Scientist: A proline set in a helix marks this site, and the heavy chain's CDR-H3 loop gathers around it. The target is a bacterial YCII-related domain-containing protein, and the binder is an antibody Fv.

Target sequence: MSICIDFFYFMKNDPDKIREVVPAHIAYWKNNNFEKYIGGPFADRSGGLISFEAMGLADATAIIEKDPFIVHGLIAEKWIKEWMPEK

Starting design: VH: EVQLVQSGAEVKKPGASVKVSCKASGYTFTLYIMHWVRQAPGQGLEWIGGIFPYINTAKYRQKFQGRVTMTADTSTSTVYMELSSLRSEDTAVYYCAREGYTYDGDYLFFSTAVWGQGTLVTVSS VL: DVQVTQSPSSLSASVGDRVTITCRSSQSVRNSNGYNVLSWYLHKPGKAPQLLIYEASYRASGVPDRFSGSGSGTDFTLTISSLQPEDFATYYCMQDEYIPPTFGQGTKVEIK

In silico complex, binder last:
Amino acid sequence: MSICIDFFYFMKNDPDKIREVVPAHIAYWKNNNFEKYIGGPFADRSGGLISFEAMGLADATAIIEKDPFIVHGLIAEKWIKEWMPEK
Amino acid sequence: EVQLVQSGAEVKKPGASVKVSCKASGYTFTLYIMHWVRQAPGQGLEWIGGIFPYINTAKYRQKFQGRVTMTADTSTSTVYMELSSLRSEDTAVYYCAREGYTYDGDYLFFSTAVWGQGTLVTVSS
Amino acid sequence: DVQVTQSPSSLSASVGDRVTITCRSSQSVRNSNGYNVLSWYLHKPGKAPQLLIYEASYRASGVPDRFSGSGSGTDFTLTISSLQPEDFATYYCMQDEYIPPTFGQGTKVEIK
Repeated sequence: MSICIDFFYFMKNDPDKIREVVPAHIAYWKNNNFEKYIGGPFADRSGGLISFEAMGLADATAIIEKDPFIVHGLIAEKWIKEWMPEK
Repeated sequence: EVQLVQSGAEVKKPGASVKVSCKASGYTFTLYIMHWVRQAPGQGLEWIGGIFPYINTAKYRQKFQGRVTMTADTSTSTVYMELSSLRSEDTAVYYCAREGYTYDGDYLFFSTAVWGQGTLVTVSS
Repeated sequence: DVQVTQSPSSLSASVGDRVTITCRSSQSVRNSNGYNVLSWYLHKPGKAPQLLIYEASYRASGVPDRFSGSGSGTDFTLTISSLQPEDFATYYCMQDEYIPPTFGQGTKVEIK
């Protein structure tokens, strides 16, 4: 049974490193074939939102912790929540 | 200087396998997708697949699915492409090519400007 | 797969000529941000392909001004304003909006 996960995050103030890592962040999410993946930056580019399906919160956390942004220490704050969208 | 250096030419019989290597230098290996493209004699260019070394995961063109395997070795900054069940029509020059990027303001463009020198694979009885 | 068709398949030209090559895609290659995901390559025997144009109209680093790209959606053009001796080669367009990326069949530009 999969659950819907929202990963909501804000970036540190490190624009040169962020620009270097953004292509890998995009490739990571694009190449993992996650079910119902949708993601992108906030309009002001201070952070972003990624929604996807995972087999549980522990599974989702493991996936998110491999994000190039996290591995390179570029996330200032993040939230990982199960989301139960209404019809 | 970004460089991609491929392994040498191979001669194989039908039904065999070939493994071509592409050693990368001059950039952060794990952050860039590596593509493989081939050209058979008298034919155009054909995309085979691409691998993202960060997660060691590849996508392949459907016609090669089941016959091709791409892997990355981050300790040597080397990508491999293995093609099995070789046929005479697999005779081609095989290229690795790194997908790069360029920013235009905040917008990110991907493009592939850095190529290996090519590896000739000949499949003949 | 998205079909990409070039015209002409070959041409003969002299140094100094203006050369135009067209590329047609079976589906629009314009992405959701309005950019056309189409590239042009130059390829000579024994050499790796050389990127000339990306995103339909942007010249790659080091590519001379005589090369220009134009077009949108399904129809694209590569123009060489004054052909030079080093420009005799085969040219390919490639779409990369859809997986798999697909190349045109190529246009061979030969010396007259």

Colleague: All structures and outcomes here come from computation, not experiment. Numbering is sequential along each chain; H: and L: mark the heavy and light chains, and target residues have no prefix. That proline is P23, covered by H:Y101, H:L108 and H:F110. CDR-H1 meets A24 and A27, while CDR-H2 lies around Y28. Each design is built on the running best and compared with it.

Scientist: Which way does binding change with H:Y101I and H:D106S?

Colleague: Downward: predicted binding deteriorates sharply. In CDR-H3, H:Y101 rests on P23 and H:D106 against R45. The substitutions remove a ring that suits proline's flat face and a negative charge beside an arginine. Either loss could matter, but the variant has no reliable placement on the target, so its contacts are unknown.

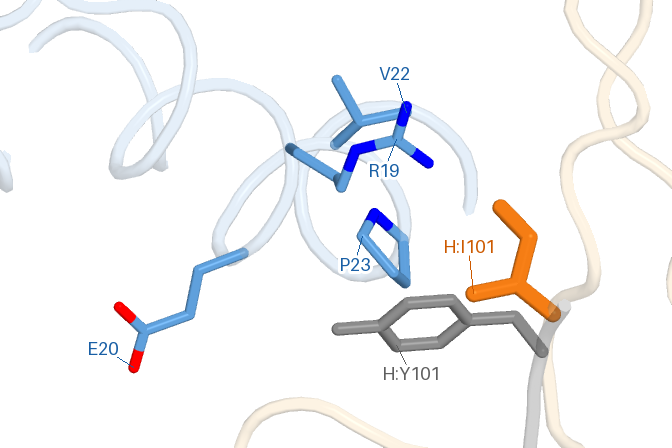
H:Y101I is shown near R19, E20, V22 and P23, with the old side chain gray, the new one orange and target residues blue. These views use one predicted model apiece and draw its polar contacts as dashes; only those that persist from model to model count as bonds in the text.

Scientist: Do H:I55V and H:Y101R make the binder stick better?

Colleague: No, they make predicted binding worse. In CDR-H2, the shorter H:V55 keeps Y28 but no longer reaches N31. H:R101 still lies on P23 and adds a hydrogen bond to the E20 backbone, while H:L31 also meets E20. Those gains apparently cannot offset the shortened side chain, the lost ring, or both.

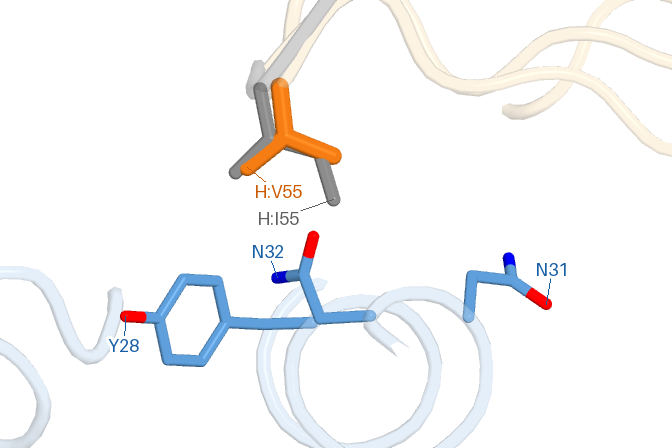
H:I55V is shown beside target residues Y28, N31 and N32.

Scientist: In what direction, if any, do H:Y101D, H:Y103R and H:F110I move binding?

Colleague: Downward, by prediction. H:Y101 and H:F110 normally cover P23, and H:Y103 lies along R19 and hydrogen-bonds to its backbone. The new arrangement is uncertain. Stripping these rings from CDR-H3 plausibly costs packing, and arginine beside R19 may add repulsion.

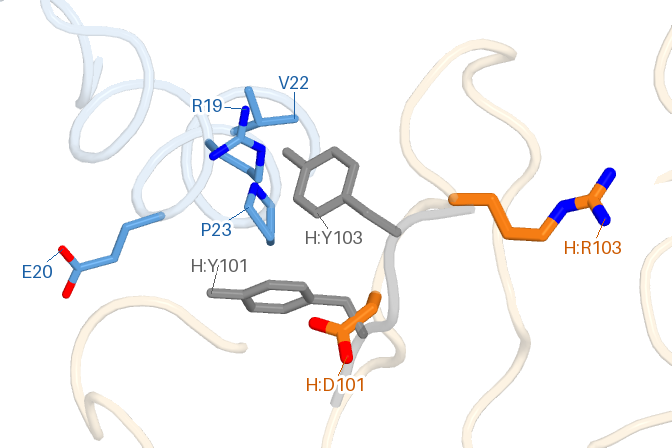
H:Y103R and H:Y101D appear with target residues R19, E20, V22 and P23.

Scientist: For H:F52A with H:T57V, what is the direction of any change?

Colleague: Downward: modelled binding deteriorates greatly. H:F52 spans A24, A27 and Y28, whereas H:T57 only grazes N31. The target's small alanines leave room for a large ring to lie against the helix, and a methyl group probably cannot fill that space. No dependable bound structure emerges to confirm this.

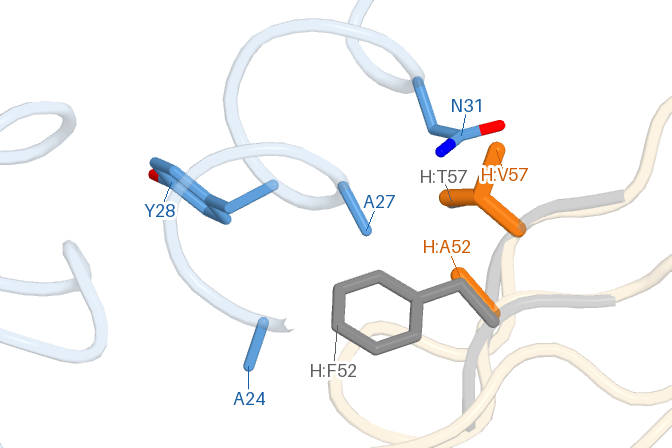
H:F52A and H:T57V are overlaid on the earlier design's pose, near target residues A24, A27, Y28 and N31.

Scientist: Does pairing H:F52D with H:F110I improve the grip?

Colleague: No, computed binding is far worse. The ring over A24, A27 and Y28 becomes a carboxylate, which is costly to bury, and a ring on P23 becomes a smaller, branched side chain. Both are plausible penalties, though where this variant sits is unresolved.

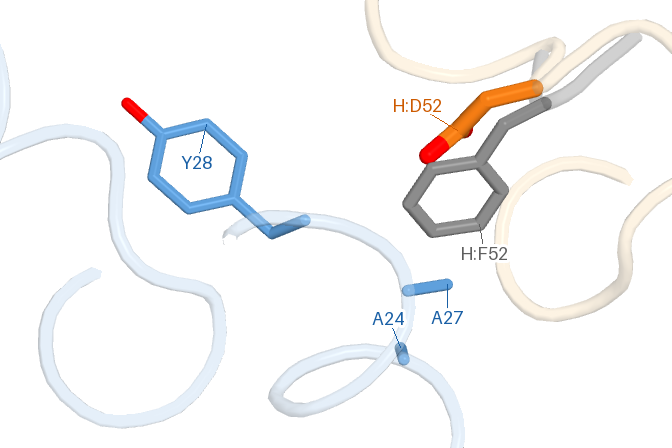
H:F52D is overlaid on the earlier design's pose, beside target residues A24, A27 and Y28.

Scientist: Where do H:F52I, H:Y54W and H:I55L take binding?

Colleague: Downward, in the prediction. H:I52 leaves the phenylalanine's patch and merely brushes N31 and N32. H:W54 keeps P68 and reaches A24, but gives up Y28 and the hydrogen bond to the K66 backbone. H:L55 keeps Y28 and trades N31 for K66. H:L31 also shifts from A24 to E20, and H:K59 loses its bond to the K30 backbone. CDR-H2 seems to need particular shapes as well as hydrophobicity.

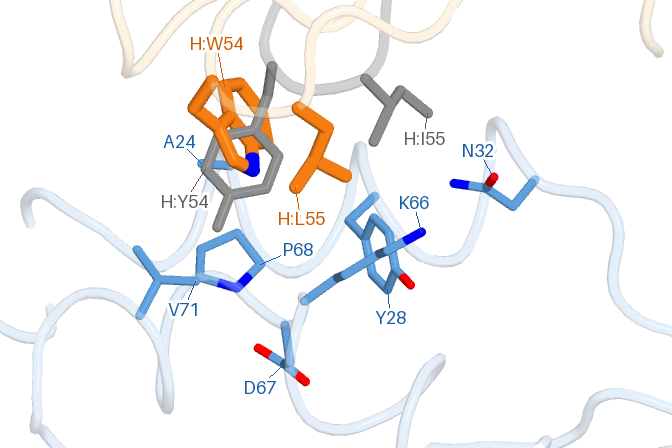
H:Y54W and H:I55L appear among target residues including A24, Y28, K66 and P68.

Scientist: Which way does binding go with H:N56D, L:N33W and L:A60F?

Colleague: Neither way: predicted binding is about the same. None of these positions, in CDR-H2, CDR-L1 and CDR-L2, holds the target steadily before or after. H:T28 and H:L31 pick up E20, while H:K59 loses its bond to K30. The starting design remains the running best.

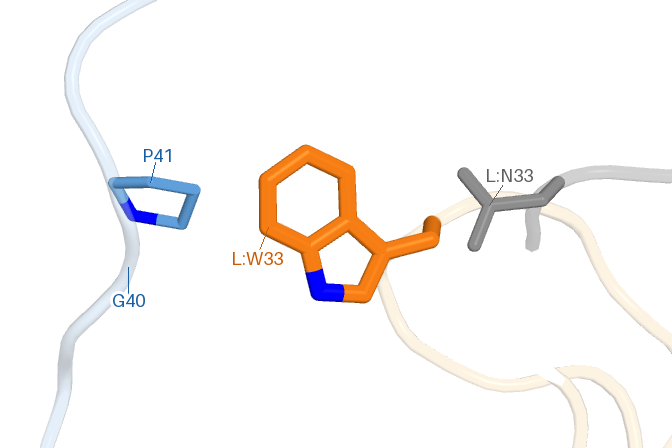
L:N33W is shown with target residues G40 and P41.

Scientist: Do H:L31I and H:Y103F help it stick?

Colleague: No, they make expected binding much worse. The first moves the branch point of the side chain on A24; the second removes the hydroxyl from the residue that bonds to R19. Both look conservative, and without a trustworthy arrangement, contacts cannot explain so large a drop.

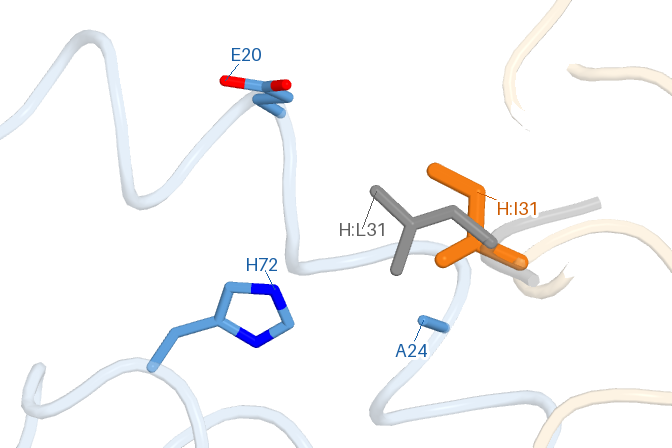
H:L31I is shown near target residues E20, A24 and H72.

Scientist: In what direction, if any, do H:Y54Q and H:Y103F move it?

Colleague: Far downward, as modelled. Glutamine removes the ring that lies on Y28 and P68, and the new contacts cannot be assigned. H:Y103F appears in this design and the previous one, which casts suspicion on the missing hydroxyl, but neither isolates it.

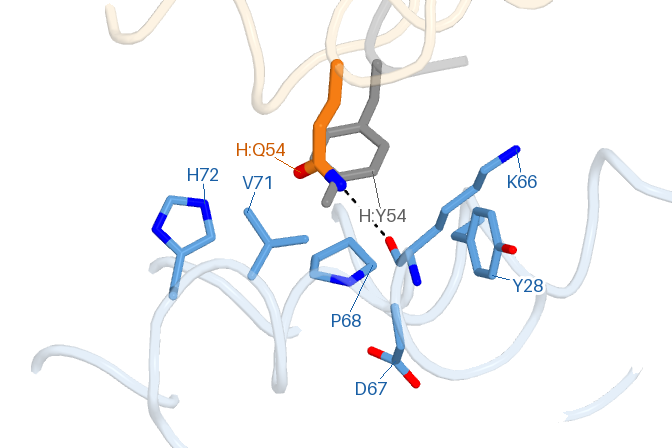
H:Y54Q appears among target residues including Y28, K66 and P68.

Scientist: What change follows from H:F52I, H:Y103R and H:L108G?

Colleague: Predicted binding deteriorates severely. The original side chains cover the A24 patch, R19 and P23 respectively, and the variant has no clear placement. Lost packing across the site is a likely cause, and glycine may also loosen CDR-H3.

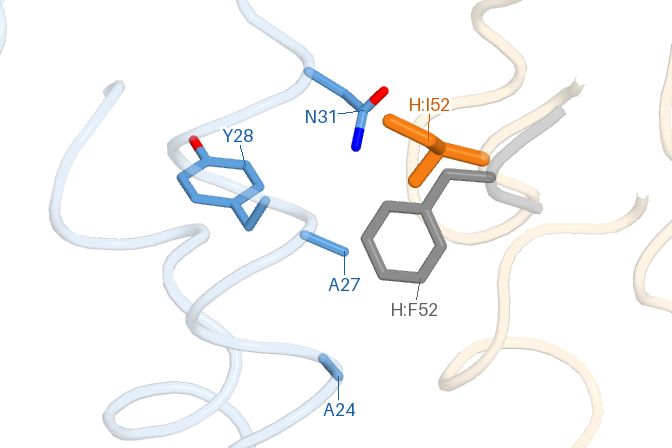
H:F52I is overlaid on the earlier design's pose, near target residues A24, A27, Y28 and N31.

Scientist: Do H:Y103W and H:Y107D make the binder stick better?

Colleague: Yes, they improve predicted binding. H:W103 keeps the tyrosine's packing on R19 and the hydrogen bond to its backbone, and extends to V22. Indole offers a broader nonpolar face while still carrying a hydrogen-bond donor, which may explain the gain. H:107 has no persistent contact either way, though its new charge could contribute. Both substitutions carry forward into the running best.

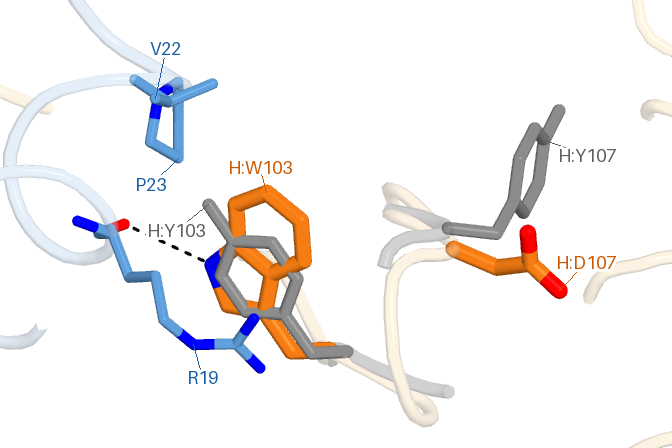
H:Y103W and H:Y107D appear with target residues R19, V22 and P23.

Scientist: Where do H:T57N and H:W103D move binding?

Colleague: Steeply downward, by computation. H:D103 lets go of R19 and V22, H:G105 loses its backbone bond to R19, and H:I55 leaves N31. H:N57 turns a glancing contact into a hydrogen bond with the N31 backbone, and CDR-H1 gains contacts with E20 and P23, without compensating. I infer that H:103 needs a broad ring more than a charge opposite to the arginine's.

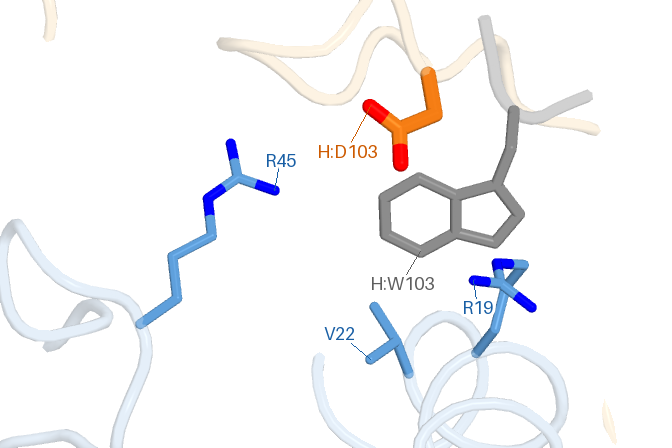
H:W103D is shown with target residues R19, V22 and R45.

Scientist: For H:L31H with L:N33F, which way does binding change?

Colleague: Downward: expected binding deteriorates. H:H31 stays on A24 and adds a backbone-to-backbone hydrogen bond there, while L:F33 newly reaches P41. H:Y32 gains P23 and H:F52 gains N31. However, H:Y54 abandons Y28 and K66 for H72, and H:I55 loses N31. That disturbance of CDR-H2 may outweigh the additions.

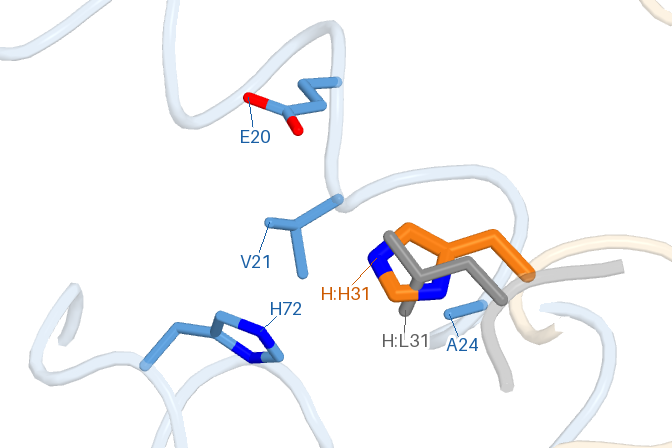
H:L31H is shown beside target residues E20, V21, A24 and H72.

Scientist: Does it stick better with H:L31H, H:N56G and L:N33F together?

Colleague: No, modelled binding is worse than for the running best. H:H31 makes the same A24 contacts and adds E20, L:F33 meets P41, and H:56 still has no stable contact. H:T57 and H:K59 gain hydrogen bonds to N31, yet H:Y54 again loses Y28 and K66, and H:I55 loses N31. The glycine does not appear to repair the loop's fit.

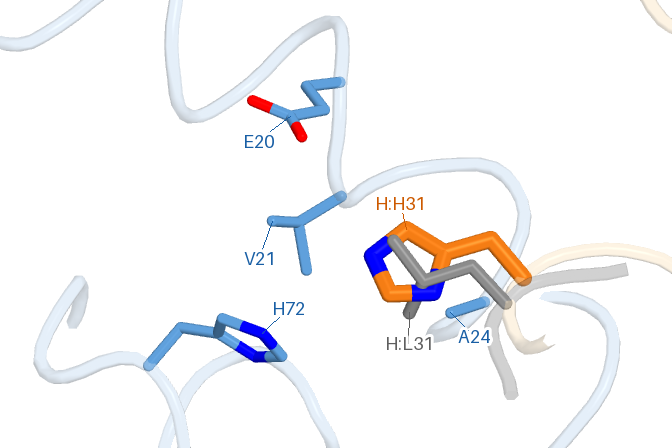
H:L31H in this design appears with target residues E20, V21, A24 and H72.

Scientist: In what direction, if any, do H:L31F, H:I55D and H:T102I move binding?

Colleague: Upward, the prediction says. Where leucine meets only A24, H:F31 spreads across E20, V21, A24 and H72 and bonds backbone to backbone with A24. H:D55 exchanges packing on Y28 and N31 for a hydrogen bond to N32, and H:102 makes no lasting contact before or after. H:Y32 gains P23, and H:I33 and H:F52 gain N31, although H:L108 and H:F110 leave P23 and H:W103 loses its hydrogen bond. The ring plausibly fills more surface while H:Y54 stays seated, but credit cannot be separated. All three substitutions join the running best.

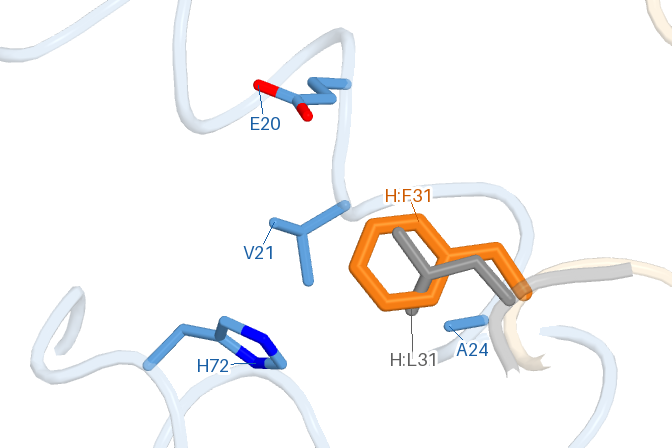
H:L31F is shown among target residues E20, V21, A24 and H72.

Scientist: What is the direction for H:Y32Q with H:D55N?

Colleague: Downward: computed binding deteriorates. H:Q32 loses the tyrosine's contact with P23, and H:N55 rests on Y28 instead of bonding to N32. H:F31 loses its backbone bond too. H:W103 regains its hydrogen bond, H:L108 returns to P23 and H:K59 meets N32, but the missing ring or carboxylate seems to count for more.

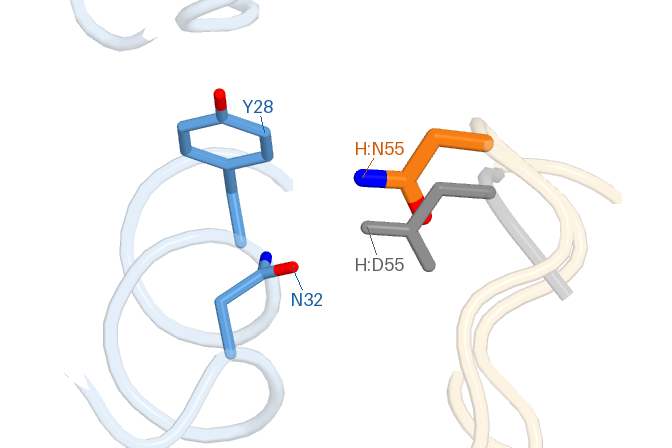
H:D55N is shown near target residues Y28 and N32.

Scientist: Do H:Y32H and L:N33F improve the hold?

Colleague: No, they make predicted binding worse. The smaller, more polar H:H32 comes off P23. L:F33 gains P41, but the hydrogen bonds from H:F31 to A24 and H:K59 to K30 disappear. Both replacements of H:Y32 lose the proline, suggesting that tyrosine fits better, though neither is tried alone.

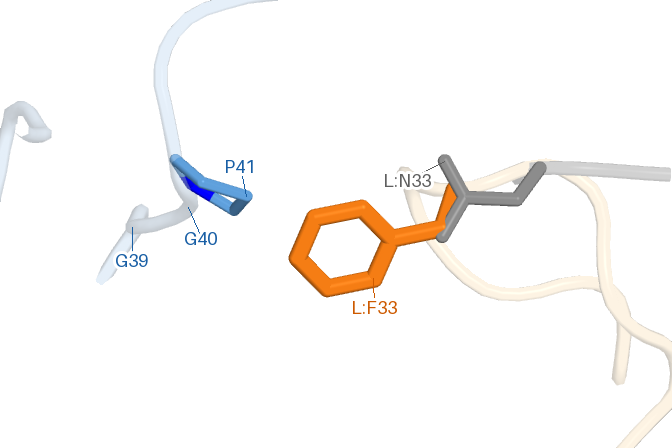
L:N33F appears beside target residues G39, G40 and P41.

Scientist: Which design is best overall?

Colleague: The one carrying H:L31F, H:I55D, H:T102I, H:Y103W and H:Y107D. Its predicted binding is far better than the starting design's, with moderate confidence in the modelled interface.

Final design: VH: EVQLVQSGAEVKKPGASVKVSCKASGYTFTFYIMHWVRQAPGQGLEWIGGIFPYDNTAKYRQKFQGRVTMTADTSTSTVYMELSSLRSEDTAVYYCAREGYIWDGDDLFFSTAVWGQGTLVTVSS VL: DVQVTQSPSSLSASVGDRVTITCRSSQSVRNSNGYNVLSWYLHKPGKAPQLLIYEASYRASGVPDRFSGSGSGTDFTLTISSLQPEDFATYYCMQDEYIPPTFGQGTKVEIK

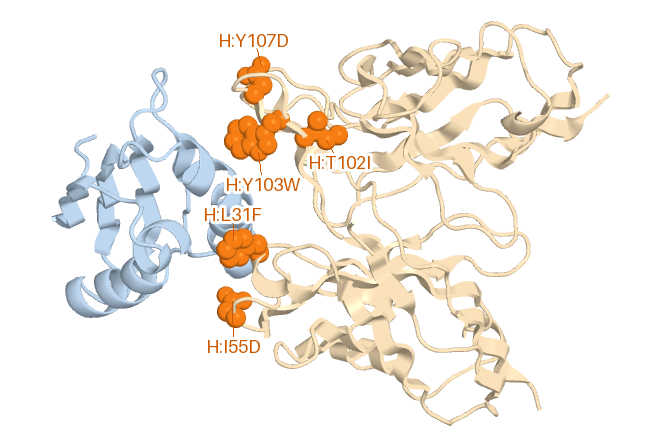
The whole final complex shows the target in pale blue, the binder in pale orange and side chains that differ from the start as orange spheres.

Scientist: What does this target want from a binder?

Colleague: The predictions favor heavy-chain aromatics along its helix: H:W103 on R19 and V22, H:Y32 and H:Y101 on P23, H:F110 on I26, H:F31 between A24 and H72, H:F52 over A24, A27 and Y28, and H:Y54 bridging Y28 and P68. Polar groups flank them. In the final model, H:D55, H:T57 and H:K59 hydrogen-bond to N32, N31 and K30, while H:E99, H:D106 and H:D107 form salt bridges with K30, R19 and R45, respectively.

They disfavor designs that remove the rings at H:52 or H:101, replace H:Y32 or H:Y54, or put a charge or phenylalanine at H:103. Reaching P41 from the light chain accompanies no improvement. Because the substitutions come in groups, each preference remains an inference.